The starting design was a 72-residue minibinder set against a Mycobacteriaceae protein annotated as polyketide cyclase / dehydrase and lipid transport.

Target, possibly one domain of the protein: MILLERSFAYTPLHVWGVMVDPDLWSLHTTGFRPEVGCEYRITHPAILGTRLLGTGDCTVVAADPGELLSVELVGAVREGDPARWTISHRLTAEDAATTLTTYLEGVDINDHSEKVLMRIVAESTARSAHLLGERLAKSPNANRAAPHSEQKNTPELR

Starting binder: GRIIRVELTAEEAEEFVRRAIARGGEDIIEIYIRDPELSSEELIDRAAKLIVAILAESGKPGRFRIKLLNEQ

Co-folded model of the target and the binder:
Amino acid sequence: MILLERSFAYTPLHVWGVMVDPDLWSLHTTGFRPEVGCEYRITHPAILGTRLLGTGDCTVVAADPGELLSVELVGAVREGDPARWTISHRLTAEDAATTLTTYLEGVDINDHSEKVLMRIVAESTARSAHLLGERLAKSPNANRAAPHSEQKNTPELR
Amino acid sequence: GRIIRVELTAEEAEEFVRRAIARGGEDIIEIYIRDPELSSEELIDRAAKLIVAILAESGKPGRFRIKLLNEQ
Repeated sequence: MILLERSFAYTPLHVWGVMVDPDLWSLHTTGFRPEVGCEYRITHPAILGTRLLGTGDCTVVAADPGELLSVELVGAVREGDPARWTISHRLTAEDAATTLTTYLEGVDINDHSEKVLMRIVAESTARSAHLLGERLAKSPNANRAAPHSEQKNTPELR
Repeated sequence: GRIIRVELTAEEAEEFVRRAIARGGEDIIEIYIRDPELSSEELIDRAAKLIVAILAESGKPGRFRIKLLNEQ
């Protein structure tokens, strides 16, 4: 299931370098590193009326710079089987741009609690992709995109 | 701390949360969302946006609890 697909006018390694900042992903995390086998925890508000407890245990299962970051999420529940998802962020070079595709695997679309969590992750992903674009635009390398390009009357974002 | 419980529409919940984040504090805030103008799917989408805003803007997101009352 694809949550988001968005292009950025930067190289895959440049996008990767900004993308792996744990502050980007809007979920409160502790201990994230972009290394296979890294275990960390996420926290979100409790959602009453669902099985969700507001935490998840994450393991990085792929970390290929400029190509793929995949995380396995085990969502804590008060009863029943936990949500067990793989969340993947793939970078693909296309001409002078990089496309980020974020997708989920293992979602039970018939489970109410998993549908609610999916909507939260989708919205978090959209917000994080917007922030990623803003951080890329503030990178020193962004101001040197091409020798023949000029910033005429375009205001800088601050 | 105390538990503050309110029942609000989606729009009212968004404003209440914005003010609660700006004010800060240690109170637990339970928001019961009932909105007769929204379908259950629309309400889930609005609640997801609210939760993500809490995560992005609050230093203590665990003080918030959300319940969707349009569902049975």

All structures and outcomes here were predicted by computation, not measured.

The binder's second helix lay against a target helix, setting Ala48, Ile51 and Val52 around target Ile120. Binder Glu41, Asp45 and Lys49 formed salt bridges with target Lys115, Arg119 and Glu123, respectively. Alongside, the binder's third strand followed the target loop from Pro45 to Leu48.

## Mutant 1: I66R

Binder Ile66, in the third strand, made backbone hydrogen bonds with target Ala46 and Leu48. Arginine here ranked lower than the start, and the binder could not be placed reliably. Although those bonds do not involve the side chain, a charge probably sat poorly beside this nonpolar loop.

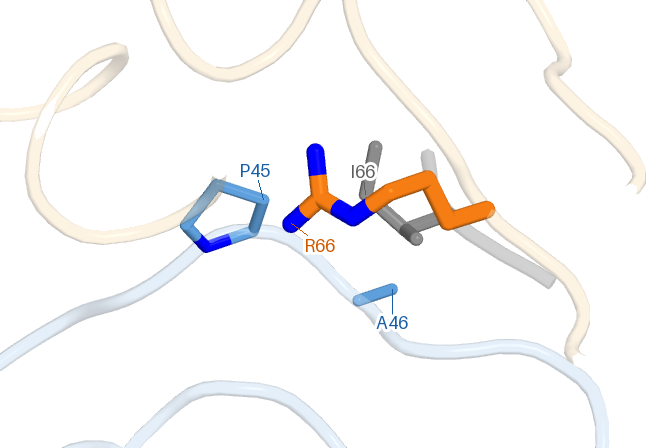
I66R near target Pro45 and Ala46, with the old side chain gray, the new one orange and target residues blue. Only one of the repeated predictions is pictured each time, with dashes for its possible hydrogen bonds; the text follows the consensus of the predictions, so the two can differ.

## Mutant 2: K67A

Next along the strand, binder Lys67 rested against target Leu48. Alanine was favored by the calculation and was carried forward. It still touched Leu48, which suggests that a methyl group sufficed there, without lysine's charge and flexibility.

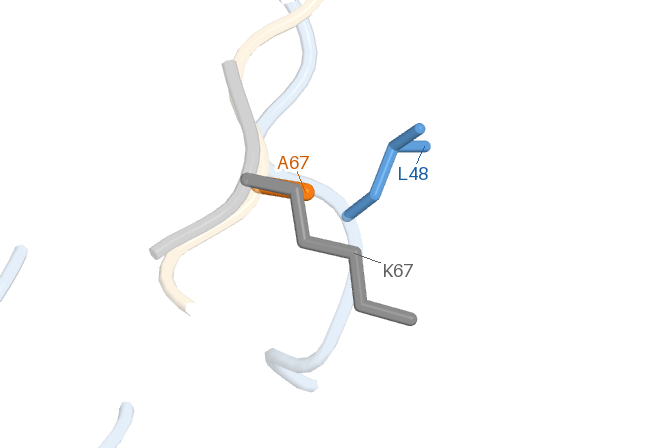
K67A beside target Leu48.

## Mutant 3: I51M

Binder Ile51, in the second helix, touched target Pro45, Ile47 and Ile120, spanning loop and helix. Methionine was computed to be strongly unfavorable. It reached the same residues, but binder Ile54 lost contact with target Pro45. Isoleucine's compact, branched shape may have fitted where a longer, more flexible chain disturbed its neighbors.

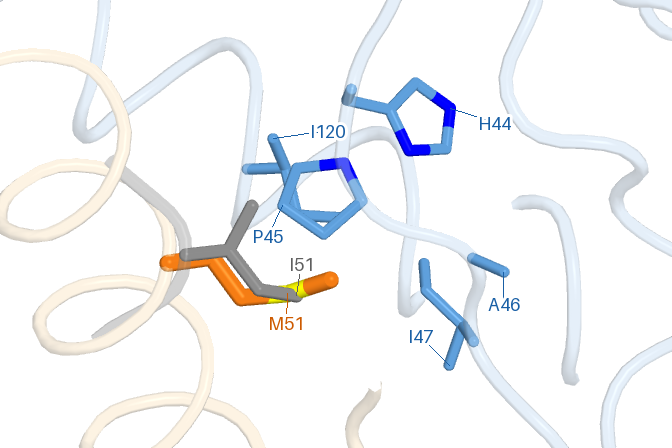
I51M among target His44, Pro45, Ala46, Ile47 and Ile120.

## Mutant 4: A48G

Binder Ala48, a helical turn earlier, sat against target Arg119 and Ile120. The glycine mutant ranked far lower. Gly48 only grazed those residues and target Glu123, although binder Glu30 gained a contact with target Leu48. Removing the methyl group likely loosened the packing, and glycine also tends to destabilize helices.

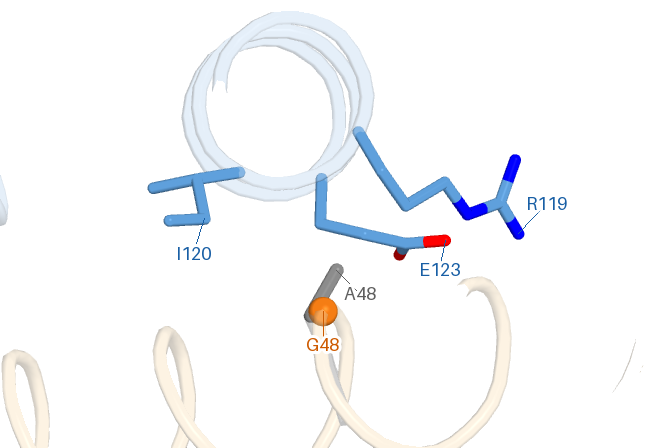
A48G facing target Arg119, Ile120 and Glu123.

## Mutant 5: I44Y/V52H/L55Q

Along the binder's second helix, Ile44 touched target Val116 and Arg119, Val52 met target Glu123, Ser124 and Arg127, and Leu55 met target His44 and Pro45. Replacing all three was strongly disfavored, and no dependable binding arrangement emerged. Bulkier or more polar groups probably disrupted this aliphatic face, though no single mutation could be blamed.

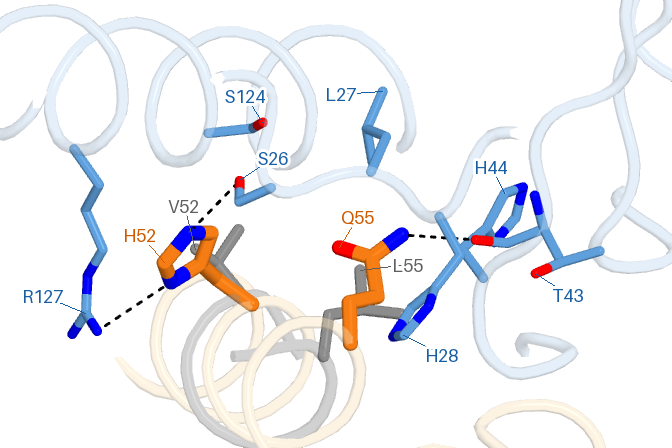
L55Q and V52H with target Ser26, Leu27, His28, Thr43, His44, Ser124 and Arg127.

## Mutant 6: V52L

Binder Val52, lying against target Glu123, Ser124 and Arg127, was now changed alone. Leucine ranked lower than the best design so far. It kept the first two contacts but lost Arg127, hinting that the shorter valine suited the space between the helices better.

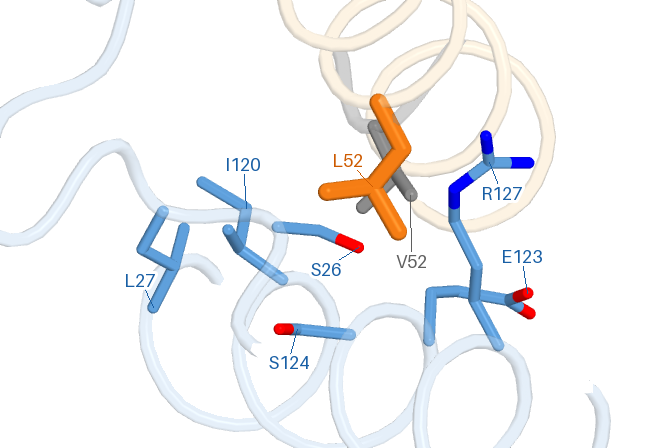
V52L near target Ile120, Glu123, Ser124 and Arg127.

## Mutant 7: L55A

Binder Leu55, late in the second helix, leaned on target His44 and Pro45. Alanine was computed to be strongly favorable and joined K67A in the best design so far. Ala55 touched target Leu27 and His44 and formed a backbone hydrogen bond with target His28. Binder Ala56 gained packing and a backbone hydrogen bond with target Ser26, while binder Pro61 reached target Thr43. The smaller side chain apparently let this end of the helix settle closer.

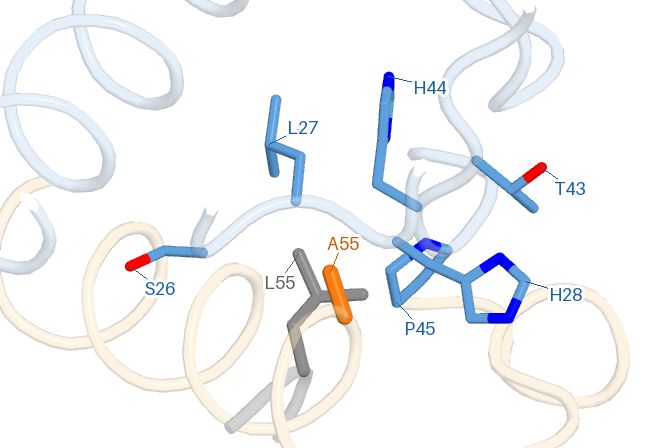
L55A among target Ser26, Leu27, His28, Thr43, His44 and Pro45.

## Mutant 8: A53L

Binder Ala53 belonged to the same helix but had no consistent contact with the target. Leucine left the ranking essentially unchanged and was not kept. It found no partner either, presumably because this position faced away from the interface.

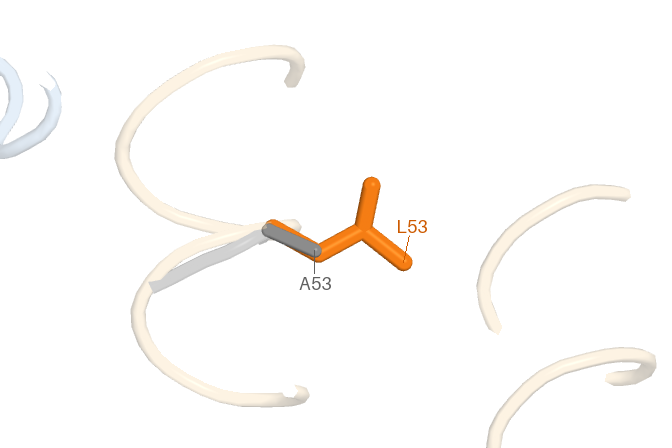
A53L, with no target residue close enough to draw.

## Mutant 9: I33L

Binder Ile33, in the second strand, also lay off the interface. Leucine was computed to be about neutral, so isoleucine stayed. Leu33 remained clear of the target, and a new hydrogen bond involving the backbone, between binder Glu41 and target Arg119, brought no evident benefit.

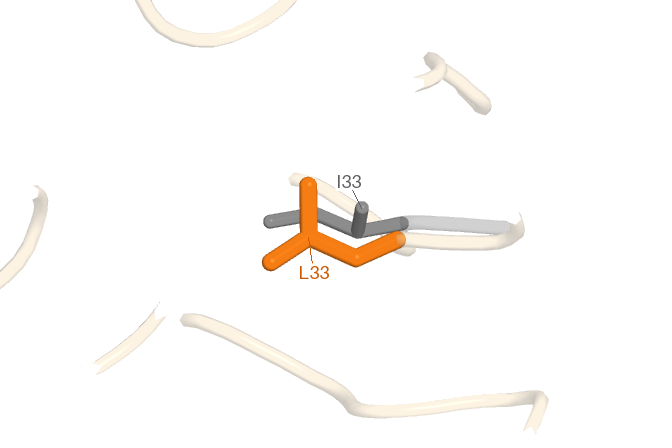
I33L, with no target residue in drawing range.

## Mutant 10: V17G/G62E/I66M

Binder Val17, in the first helix, had no regular target contact, and loop residue Gly62 just brushed target Thr43. Binder Ile66 touched target Pro45 and paired with the backbone of target Ala46 and Leu48. The triple mutant ranked higher, and all three mutations were carried forward.

Met66 kept those contacts and added target Ile47, while Gly17 and Glu62 gained none. Binder Glu41 lost a salt bridge to target Arg119, and binder Ala55 lost its hydrogen bond to target His28. The added nonpolar contact might have helped, but its effect could not be separated from the other changes.

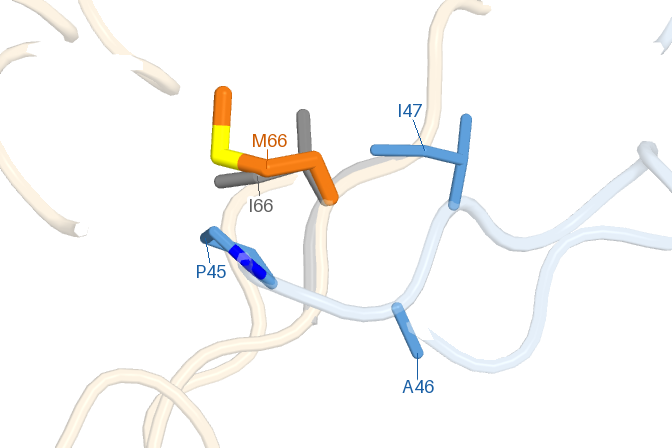
I66M against target Pro45, Ala46 and Ile47.

## Mutant 11: E41D

Binder Glu41, early in the second helix, by now had no lasting target partner. Aspartate ranked about the same and was not adopted. The shorter acid made no stable contact either, so the position seemed to contribute little.

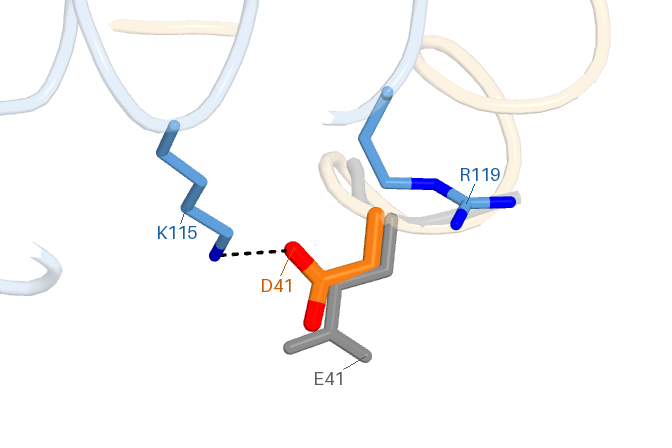
E41D near target Lys115 and Arg119.

## Mutant 12: E41D/K49T/M66Q

Binder Glu41 was free of the target, while Lys49 lay against target Glu123 in a salt bridge. Binder Met66 touched target Pro45 and Ile47 and maintained the strand's backbone pairing. The combination was heavily disfavored by the calculation, which left the binder's position uncertain. Since E41D alone had been neutral, the likely causes were removal of the lysine's charge, a polar glutamine against the nonpolar loop, or both.

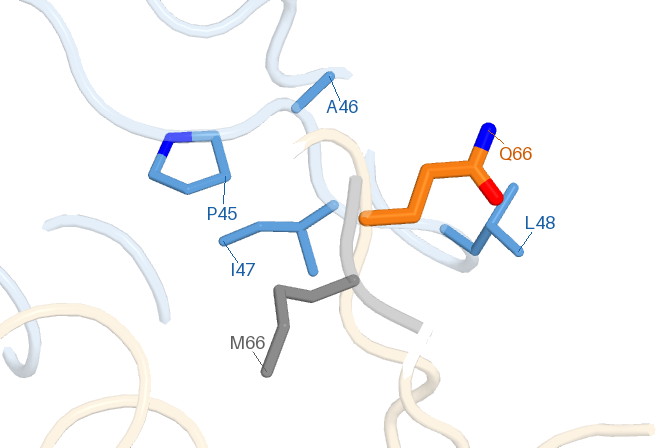
M66Q beside target Pro45, Ala46, Ile47 and Leu48.

## Mutant 13: E41D/G59E/M66I

Here the unpartnered binder Glu41 changed along with Gly59, a loop residue that skimmed target His28, and Met66, which covered target Pro45 and Ile47. The result was computed to be roughly neutral, and the best design so far stood.

Ile66 kept the backbone pairing but gave up target Ile47, and Glu59 still only skimmed His28. Binder Asp41 gained a backbone-mediated hydrogen bond with target Arg119, and binder Ala55 regained its bond to His28. Methionine thus appeared dispensable, although gains and losses may have canceled.

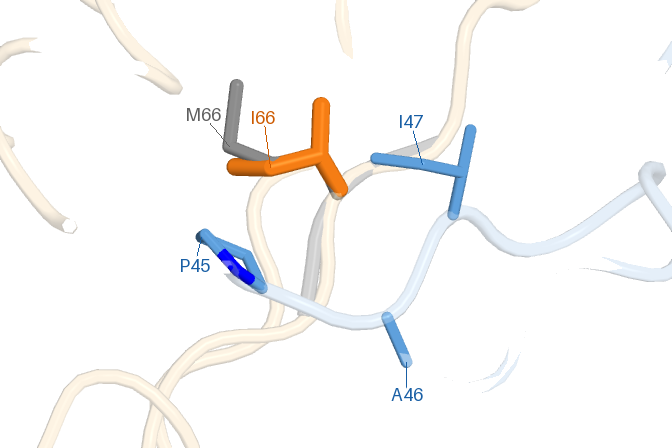
M66I with target Pro45, Ala46 and Ile47.

## Mutant 14: R63L

Binder Arg63, in the loop before the third strand, had no persistent target contact. Leucine was neither favored nor disfavored and was set aside. It too stayed off the target, which probably explains why losing the charge mattered little.

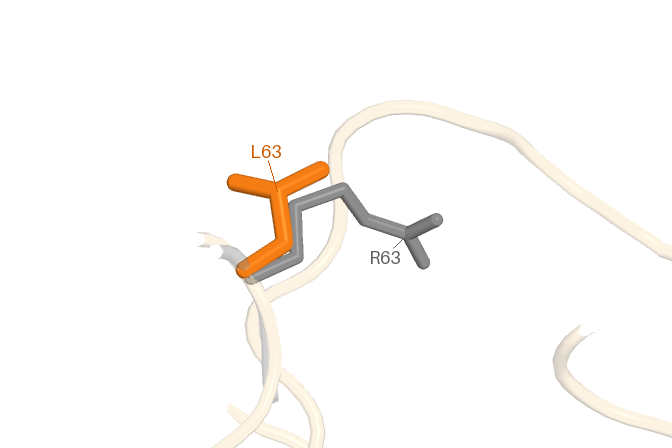
R63L, with no target residue near enough to show.

## Mutant 15: G25P/K49A/M66I

Binder Gly25 lay in a loop off the interface, Lys49 paired with target Glu123, and Met66 touched target Pro45 and Ile47. This mutant ranked lower. Ala49 still touched Glu123 but could not form the salt bridge, and Ile66 lost Ile47. Binder Tyr32 also left target Leu48, while binder Ala55 recovered its bond to target His28. As M66I had been tolerated in another combination, the missing salt bridge was a plausible cause, though proline could also have strained the fold.

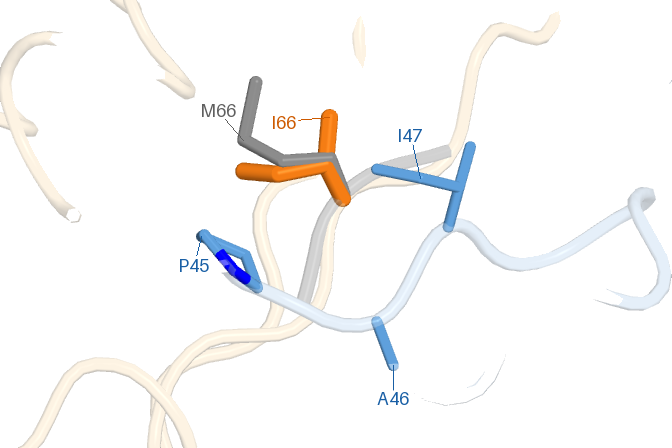
M66I next to target Pro45, Ala46 and Ile47.

## Mutant 16: F64L

Binder Phe64, in the third strand, lay against target Pro45 and made a backbone hydrogen bond with target Ala46. Leucine was computed to be highly unfavorable. It still touched Pro45, but the hydrogen bond disappeared and binder Met66 lost target Ile47. Aromatic rings stack well on proline, and this one may have held the strand in position.

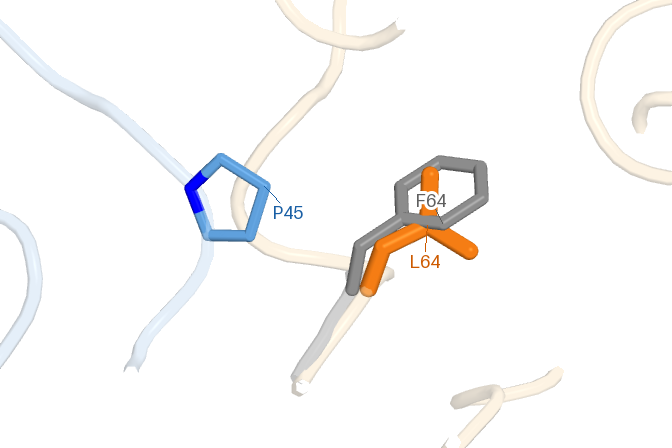
F64L against target Pro45.

## The final design

The best design overall was mutant 10, carrying V17G/L55A/G62E/I66M/K67A. It ranked far higher than the start, and its interface was predicted with confidence.

Final binder: GRIIRVELTAEEAEEFGRRAIARGGEDIIEIYIRDPELSSEELIDRAAKLIVAIAAESGKPERFRMALLNEQ

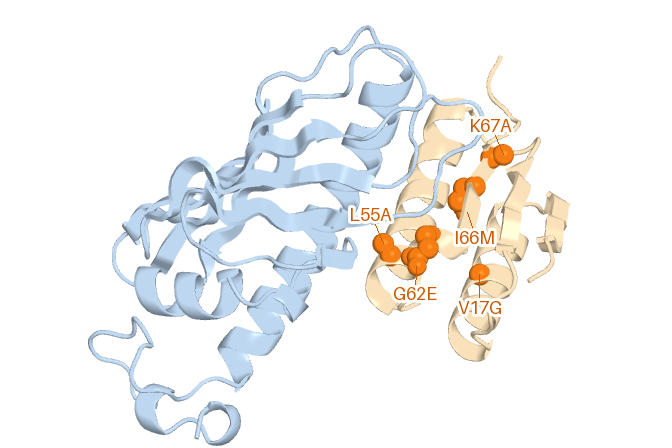
The final complex, with the target pale blue, the binder pale orange and side chains that differ from the start as orange spheres.

## What this target wants

The predictions favored a binder helix with a closely fitted nonpolar face: alanine at 48, branched isoleucine and valine at 51 and 52 around target Ile120, and a small residue at 55 near target Leu27 and His44. Binder Asp45, Lys49 and Glu57 complemented the charges of target Arg119, Glu123 and Arg127, although none of these pairs was tested alone.

Along the target loop from Pro45 to Leu48, they favored a backbone-paired strand with phenylalanine at 64, methionine or isoleucine at 66, and alanine over lysine at 67. The changes tried at binder positions 33, 41, 53 and 63 made little difference. For predicted binding, the choices to avoid were glycine at 48, longer chains at 51 and 52, leucine at 55 or 64, and arginine at 66. Glutamine at 66 and loss of the lysine at 49 were also suspect, but were seen only in combinations.